# Minibinder substitutions against a DUF1801 domain-containing protein

The target is a DUF1801 domain-containing protein from Bacteroidota.

Target sequence: MDKFKNTNDYLKTLDESKKEIIVRIIDTIQKTVPEAALGIAYNMPAFKYRKKPMMYFAAFTSHIGVYALPSSNTEFAQKLNAYKTGKGSIQLPLNQPIPYALIVDIARFRKEEIDALLDH

Starting binder: NSDNIPPKDKAFAEMMLKIPKEYEQKVAEADPGSEEGIELAEALSISRMLLLDVAEQLGLPPILRYLAQ

Modelled complex:
Amino acid sequence: MDKFKNTNDYLKTLDESKKEIIVRIIDTIQKTVPEAALGIAYNMPAFKYRKKPMMYFAAFTSHIGVYALPSSNTEFAQKLNAYKTGKGSIQLPLNQPIPYALIVDIARFRKEEIDALLDH
Amino acid sequence: NSDNIPPKDKAFAEMMLKIPKEYEQKVAEADPGSEEGIELAEALSISRMLLLDVAEQLGLPPILRYLAQ
């Protein structure tokens, strides 16, 4: 598996169902934070906001991995009880509906966190 | 157990492992007090955190051993 140069190259590696989910996650985050820039970071789709890492995500065989740093996992701990998590990651099982509303909430929180950091 | 890990997920994690290794070299070559050196160290730290999360979820002992160093 080679490093991805852009999101289109990443999307080409996905089957149709995973591609549809990733595209919808991209659209969801972009609509929530229009100022965020989509790219590839750490070999996965990533949004940066004001040049800071905001959110990363990738499709695996059985889940979508969402990575929004440890502060997001702390903030949303109660909503995340239903999911397997790491320190800054969330596993969204593909055998369940993807919680796009939670993704909105996380994106909004990350935007606000970056604004607070950079505005002071 | 690596036999239970989907091959595509394992290959993705192994590609991710290359990223902190490349940043380790760049950090070692940069002036640690410079703006570039500080940014490279931050990128290394983030790349290791993401790889740790992926390696723990997939159960990849060689990657976990690398991160423990």
């Amino acid at each position: 598996m080679d490093k991805f140069k852009n999101t289109n190259d990443y999307l080409k590696t996905l089957d149709e169902s995973k591609k549809e989910i990733i595209v919808r996650i991209i659209d969801t985050i972009q609509k929530t934070v229009p100022e965020a820039a989509l790219g590839i970071a750490y070999n996965m789709p990533a949004f940066k906001y004001r040049k800071k890492p905001m959110m990363y995500f990738a499709a695996f065989t059985s889940h979508i991995g969402v990575y929004a740093l440890p502060s997001s996992n702390t903030e949303f701990a109660q909503k995340l009880n239903a999911y397997k998590t790491g320190k800054g990651s969330i596993q969204l099982p593909l055998n369940q509906p993807i919680p796009y509303a939670l993704i909105v909430d996380i994106a909004r929180f990350r935007k606000e966190e970056i604004d607070a950091l950079l505005d002071h | 157990n690596s036999d239970n890990i989907p091959p595509k997920d394992k290959a993705f994690a192994e590609m991710m492992l290359k990223i902190p290794k490349e940043y380790e070299q760049k950090v070692a070559e940069a002036d640690p007090g410079s703006e570039e050196g500080i940014e490279l160290a931050e990128a290394l730290s983030i790349s290791r955190m993401l790889l740790l999360d992926v390696a723990e979820q997939l159960g990849l002992p060689p990657i976990l051993r690398y991160l423990a160093q």

All structures and binding effects here are computed estimates that only experiments could confirm.

## Aspartate 9 to tyrosine, alanine 11 to glutamate

Is a binder with these substitutions predicted to be stronger than the starting design? No, far weaker.

In the binder's first helix, Asp9 rests against target Phe60 and Thr61 and hydrogen-bonds to Thr61, including its backbone. Ala11 only grazes target Met1. The variant cannot be placed reliably, perhaps because tyrosine cannot reproduce aspartate's short-range bonds. The starting design remains the current lead.

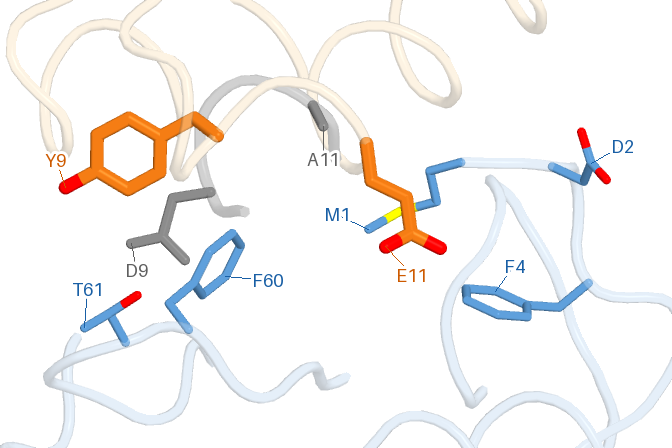
Aspartate 9 to tyrosine and alanine 11 to glutamate, overlaid on the earlier pose near target Met1, Phe60 and Thr61, with old side chains gray, new ones orange and target residues blue. Only one of the repeated predictions is pictured each time, with dashes for its possible hydrogen bonds; the description keeps to bonds found in a majority of the models.

## Isoleucine 46 to lysine, glutamine 57 to serine

Would this pair make a stronger or a weaker candidate? Neither; the predictions are about equal.

Both positions lie in the second helix. Ile46 presses against target Tyr42, which lysine hardly reaches. Ser57 keeps glutamine's contact with target Gln91 and adds a backbone hydrogen bond, while a few contacts fade elsewhere. Gains and losses may cancel, and the current lead stays.

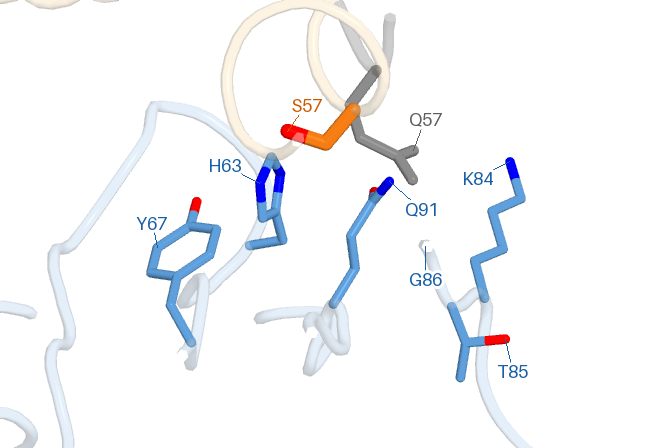
Glutamine 57 to serine, with target His63, Tyr67 and Gln91.

## Isoleucine 19 to valine, tyrosine 23 to phenylalanine

If these are introduced, is binding predicted to drop? Yes, sharply.

Ile19, in the first helix, lies against target Tyr42 and Asn43, while Tyr23 skims Tyr42. Only a carbon and a hydroxyl are removed, yet no dependable pose emerges. The contacts do not explain so large a loss, and neither substitution is kept.

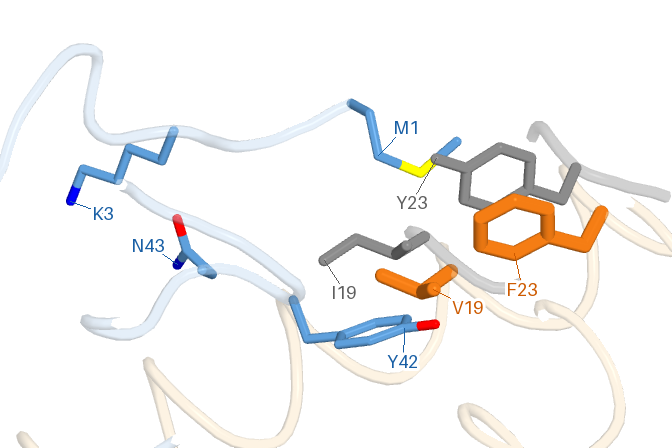
Isoleucine 19 to valine and tyrosine 23 to phenylalanine, with target Tyr42 and Asn43.

## Methionine 16 to histidine, leucine 50 to methionine

Is this pair beneficial, detrimental or neutral? Neutral, by prediction.

In the first helix, His16 trades methionine's contact with target Met44 for contact with Asn43 and a hydrogen bond to the Tyr42 backbone. In the second, Leu50 touches target Tyr42, Tyr56 and Tyr67, whereas Met50 meets Met44, Phe60 and Tyr67. The binder shifts, apparently finding a comparable fit, and the current lead is unchanged.

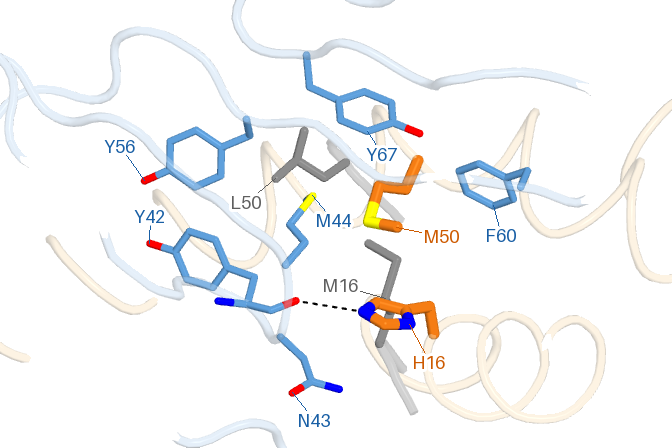
Methionine 16 to histidine and leucine 50 to methionine, with target Tyr42, Met44, Phe60 and Tyr67.

## Isoleucine 46 to lysine, valine 54 to asparagine

Is this variant predicted to bind more strongly than the current lead? No, much more weakly.

Ile46 sits against target Tyr42, and Val54, two turns along, against target Phe60 and Tyr67. The variant has no trustworthy pose and is dropped. Lys46 was tolerated alongside Ser57, so suspicion falls on Asn54, whose polar amide probably suits those rings poorly.

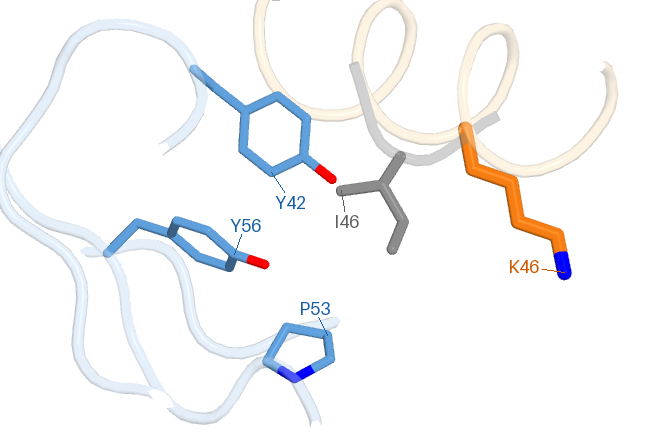
Isoleucine 46 to lysine, overlaid on the earlier pose beside target Tyr42, Pro53 and Tyr56.

## Proline 6 to valine, aspartate 53 to tryptophan

Would these make a stronger or a weaker candidate? Weaker, the model suggests.

Pro6, in the binder's opening loop, leans on target Thr61, which valine only brushes. Asp53, in the second helix, hydrogen-bonds to target Gly88 and Ser89. Tryptophan keeps a bond to Ser89 and spreads across target Met44, Phe60 and Tyr67, but the binder moves, and its Asp9 and Val54 lose packing. The large ring may disrupt more than it adds, and the pair is set aside.

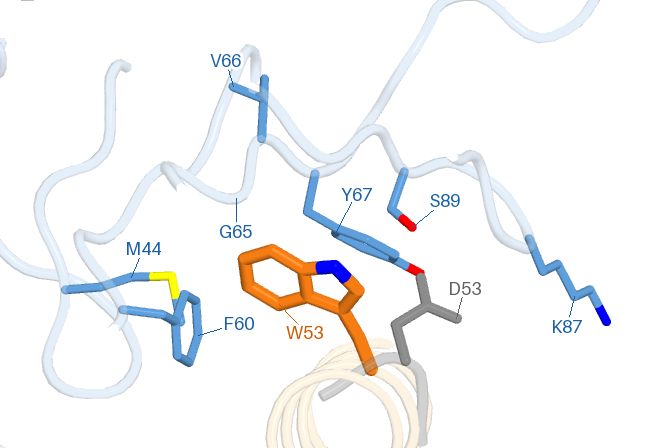
Aspartate 53 to tryptophan, with target Met44, Phe60, Tyr67 and Ser89.

## Proline 6 to phenylalanine, alanine 11 to valine

Suppose both are introduced: is binding expected to fall? Yes, steeply.

Pro6 touches target Thr61 and Ala11 scarcely meets target Met1; after substitution, the binder's position is uncertain. Proline may stiffen the loop leading to Asp9, although valine's weaker preference for helices could also matter. The current lead stands.

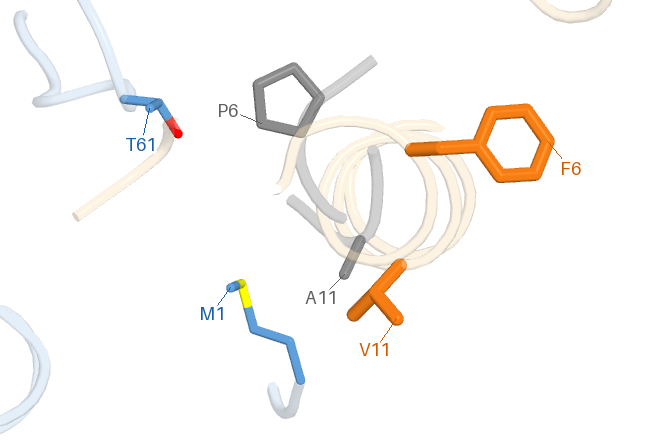
Proline 6 to phenylalanine and alanine 11 to valine, overlaid on the earlier pose near target Met1 and Thr61.

## Isoleucine 19 to leucine, glutamate 22 to serine

Beneficial, detrimental or neutral: which fits this pair? The prediction is detrimental.

Ile19 contacts target Tyr42 and Asn43, and nearby Glu22 forms a salt bridge with target Lys3. Leucine branches differently and serine has no charge, so either could account for the loss. The variant lacks a convincing pose and goes no further.

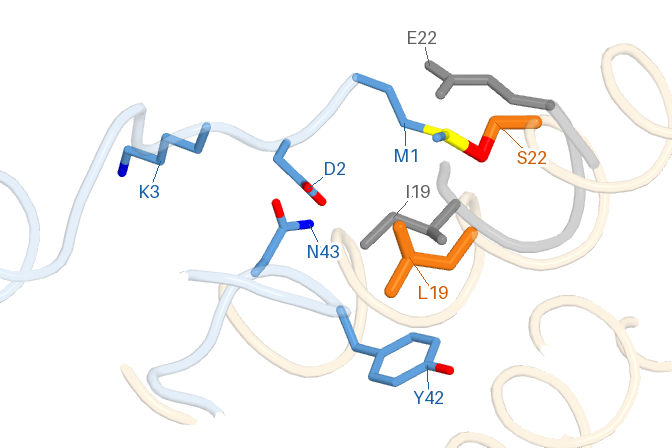
Isoleucine 19 to leucine and glutamate 22 to serine, with target Lys3, Tyr42 and Asn43.

## Methionine 15 to glutamate, glutamine 57 to aspartate

Is this design predicted to be a stronger binder than the current lead? Yes, far stronger.

In the first helix, Glu15 gives up methionine's contacts with target Asp2 and Lys3 and just reaches Asn43. Where Gln57 merely rested on target Gln91, Asp57 hydrogen-bonds to target His63, Tyr67 and Gln91. A compact carboxylate accepting bonds from several donors plausibly explains the gain, though Glu15 may contribute. This design becomes the current lead.

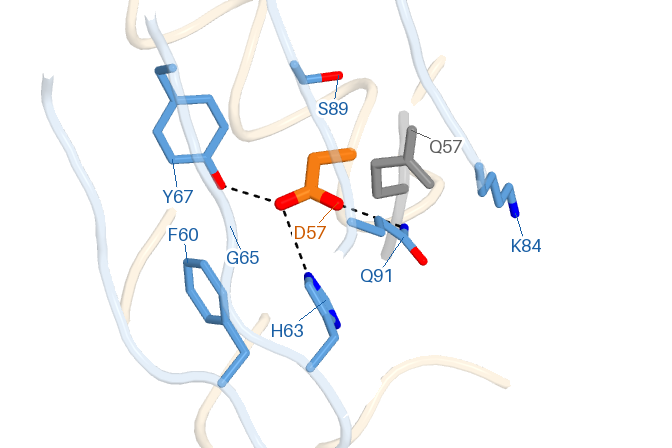
Glutamine 57 to aspartate, with target His63, Tyr67 and Gln91.

## Aspartate 9 to methionine, aspartate 57 to glutamine

Would this be a stronger or a weaker candidate? Much weaker, as modelled.

Methionine's side chain cannot replace Asp9's hydrogen bonds to target Thr61, and glutamine previously made none to target His63, Tyr67 or Gln91. No reliable pose remains. Since the starting design docked with Gln57, Met9 probably adds damage of its own. Both aspartates stay.

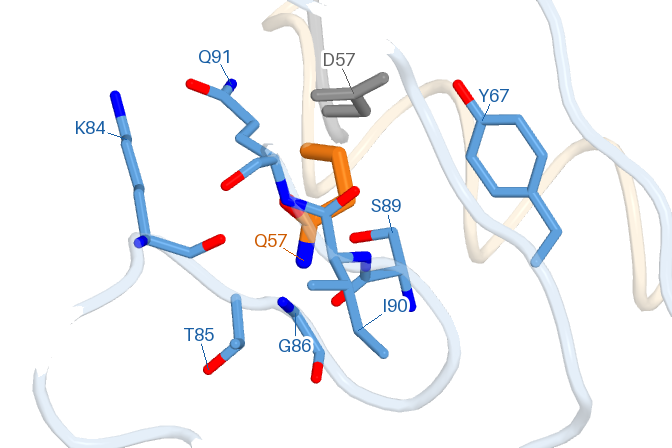
Aspartate 57 to glutamine, overlaid on the earlier pose near target Tyr67, Ser89 and Gln91.

## Aspartate 9 to glutamate, aspartate 57 to asparagine

With these in place, is binding predicted to drop? Yes, by a wide margin.

Glutamate keeps the charge facing target Thr61 but is longer. Asparagine keeps the size facing target His63, Tyr67 and Gln91 but is uncharged. The binder again cannot be placed with confidence, suggesting that at least one site needs aspartate specifically. The current lead holds.

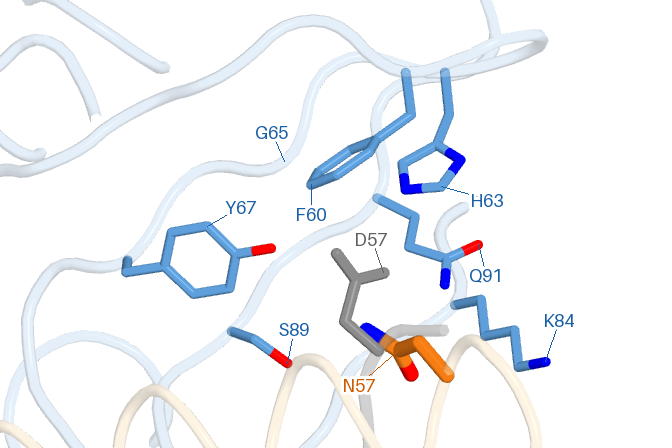
Aspartate 57 to asparagine, with target His63, Tyr67 and Gln91.

## Alanine 43 to arginine, serine 47 to glycine

Would you call these beneficial, detrimental or neutral? They are computed to be detrimental.

Both sit in the second helix, facing target Tyr42. Alanine barely met it; Arg43 gains a backbone hydrogen bond there but brings positive charge close to target Lys48. Gly47 loses most of serine's contact with Tyr42, and binder Ile46 lets go too. Repulsion and a more flexible helix may outweigh the new bond, and the pair is discarded.

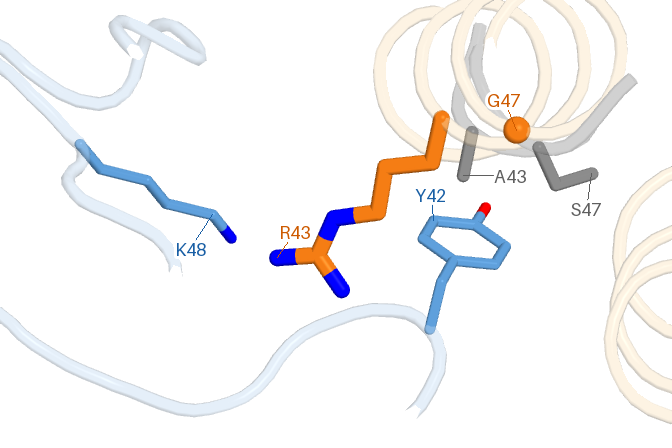
Alanine 43 to arginine and serine 47 to glycine, with target Tyr42 and Lys48.

## Glutamate 56 to glutamine, leucine 58 to phenylalanine

Does this variant bind more strongly than the current lead in the model? No, far more weakly.

These positions flank binder Asp57. Gln56 loses glutamate's slight contact with target Gly86 and Lys87, while Phe58 touches target Phe60 as leucine did. Meanwhile, Asp57 loses its hydrogen bonds to target His63 and Tyr67, a likely reason for the decline. Neither substitution is carried forward.

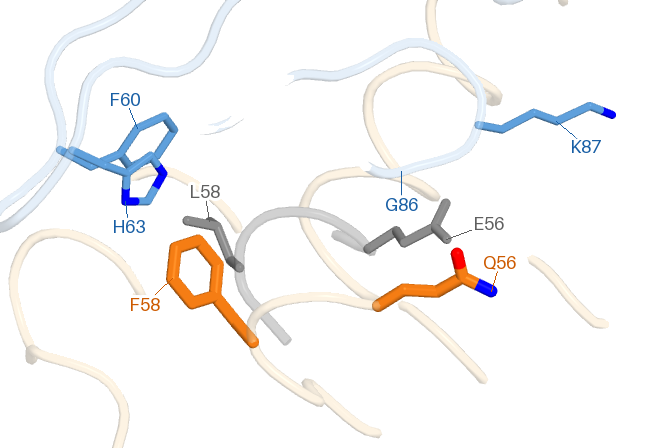
Glutamate 56 to glutamine and leucine 58 to phenylalanine, with target Phe60, His63 and Lys87.

## Leucine 50 to phenylalanine, aspartate 53 to leucine

Would this pair give a stronger or a weaker candidate? Stronger, according to the prediction.

Phe50 retains leucine's contacts with target Tyr42, Tyr56 and Tyr67 and extends to target Pro53 and Leu69. Leu53 lies against target Tyr67 and Gly88, as aspartate did, but without a charge. Binder Met16 also reaches Tyr42. Fuller nonpolar coverage of this aromatic patch may explain the gain, and the pair joins the current lead.

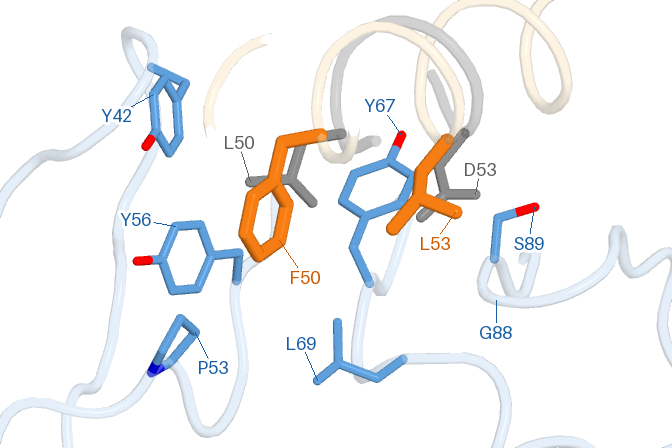
Leucine 50 to phenylalanine and aspartate 53 to leucine, with target Tyr42, Pro53, Tyr56, Tyr67 and Leu69.

## Lysine 8 to glutamate, phenylalanine 50 to leucine

Assuming both are made, is binding predicted to decline? Yes, it is.

Lys8, early in the first helix, has no lasting target contact, and glutamate only grazes target Thr61. Leu50 keeps the three target tyrosines but no longer reaches target Pro53 or Leu69. That smaller footprint seems the likelier cause, and the current lead is retained.

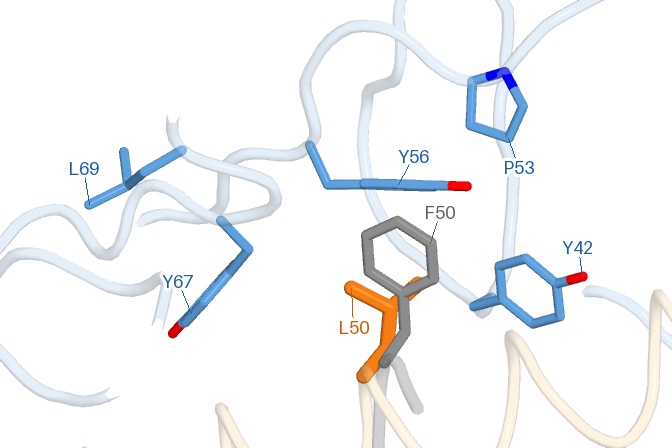
Phenylalanine 50 to leucine, with target Tyr42, Pro53, Tyr56, Tyr67 and Leu69.

## Phenylalanine 12 to glutamine, phenylalanine 50 to leucine

Is this combination beneficial, detrimental or neutral? Strongly detrimental, by prediction.

Phe12, in the first helix, covers target Asn43, Met44 and Phe60; glutamine touches only Phe60. Leu50 again falls short of target Pro53 and Leu69. Removing a ring from each helix probably compounds the loss of packing, so both phenylalanines stay.

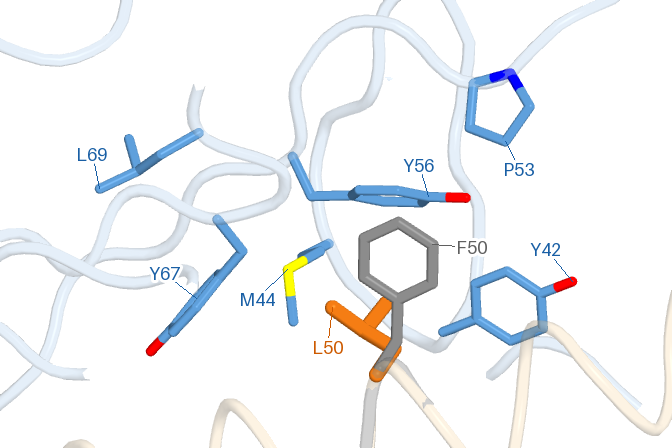
Phenylalanine 50 to leucine, with target Tyr42, Met44, Pro53 and Leu69.

## Phenylalanine 12 to glutamine, leucine 60 to tyrosine

Is this design expected to outbind the current lead? No, it is predicted to be weaker.

Gln12 again loses target Asn43 and Met44. Binder position 60, in a loop after the second helix, makes no persistent target contact as leucine or tyrosine. New hydrogen bonds from binder Glu15 and Glu56 apparently fail to compensate, and the variant is not adopted.

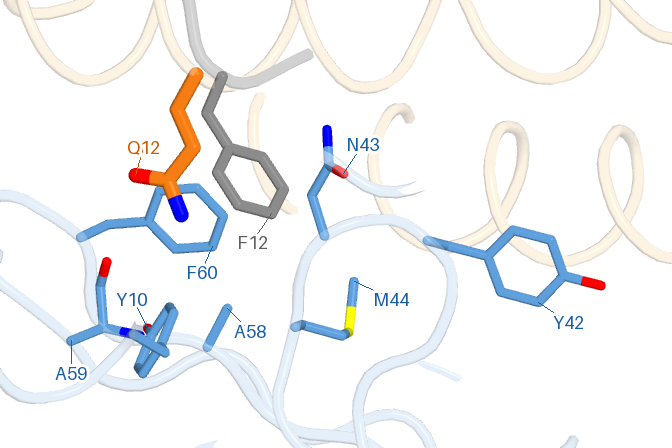
Phenylalanine 12 to glutamine, with target Asn43, Met44 and Phe60.

## Lysine 8 to glutamate, phenylalanine 12 to glutamine

Would these make a stronger or a weaker candidate? Weaker, in the model.

Glu8 adds only a faint touch on target Thr61, Gln12 keeps only target Phe60, and binder Phe50 slips off target Leu69. Gln12 accompanies a decline with each of its partners, which suggests that the ring matters here. The current lead remains.

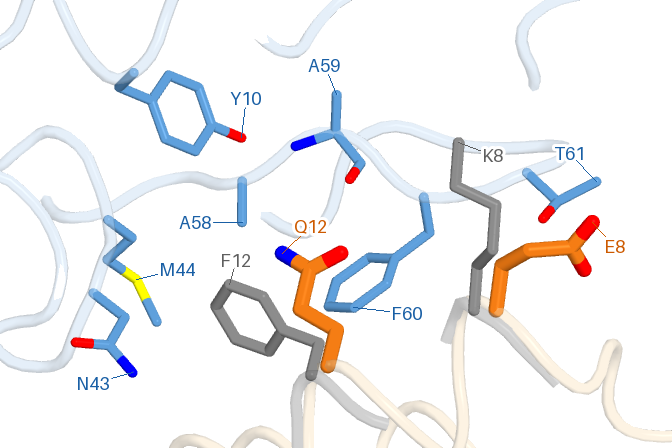
Lysine 8 to glutamate and phenylalanine 12 to glutamine, with target Asn43, Met44, Phe60 and Thr61.

## The final design

The best design carries methionine 15 to glutamate, glutamine 57 to aspartate, leucine 50 to phenylalanine and aspartate 53 to leucine. It has a confidently modelled interface and is predicted to bind far better than the starting design.

Final binder: NSDNIPPKDKAFAEEMLKIPKEYEQKVAEADPGSEEGIELAEALSISRMFLLLVAEDLGLPPILRYLAQ

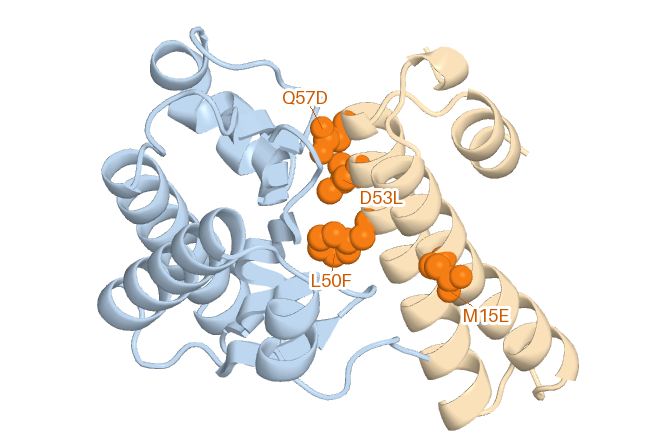
The final complex, with the target pale blue, the binder pale orange and side chains that differ from the start as orange spheres.

## What this target wants from a binder

The predictions favor a nonpolar center with an aspartate at each end. Binder Asp9 bonds to target Thr61, and binder Asp57 to target His63, Tyr67 and Gln91. Between them, the favored residues are binder Phe12 against target Met44 and Phe60, binder Phe50 across the target's three tyrosines, and binder Leu53 and Val54 against target Tyr67. Binder Pro6 supports the Thr61 contact, while Met16, Ile19, Ile46 and Ser47 surround target Tyr42.

The predictions discourage replacing either aspartate or Pro6, shrinking the phenylalanines, reshaping Ile19, making position 54 polar, or placing positive charge near target Lys48. They also caution against bulk that shifts the binder, as tryptophan at 53 seems to, and against neighbors that disturb Asp57. Because every substitution came paired with another, these preferences for individual positions remain inferences.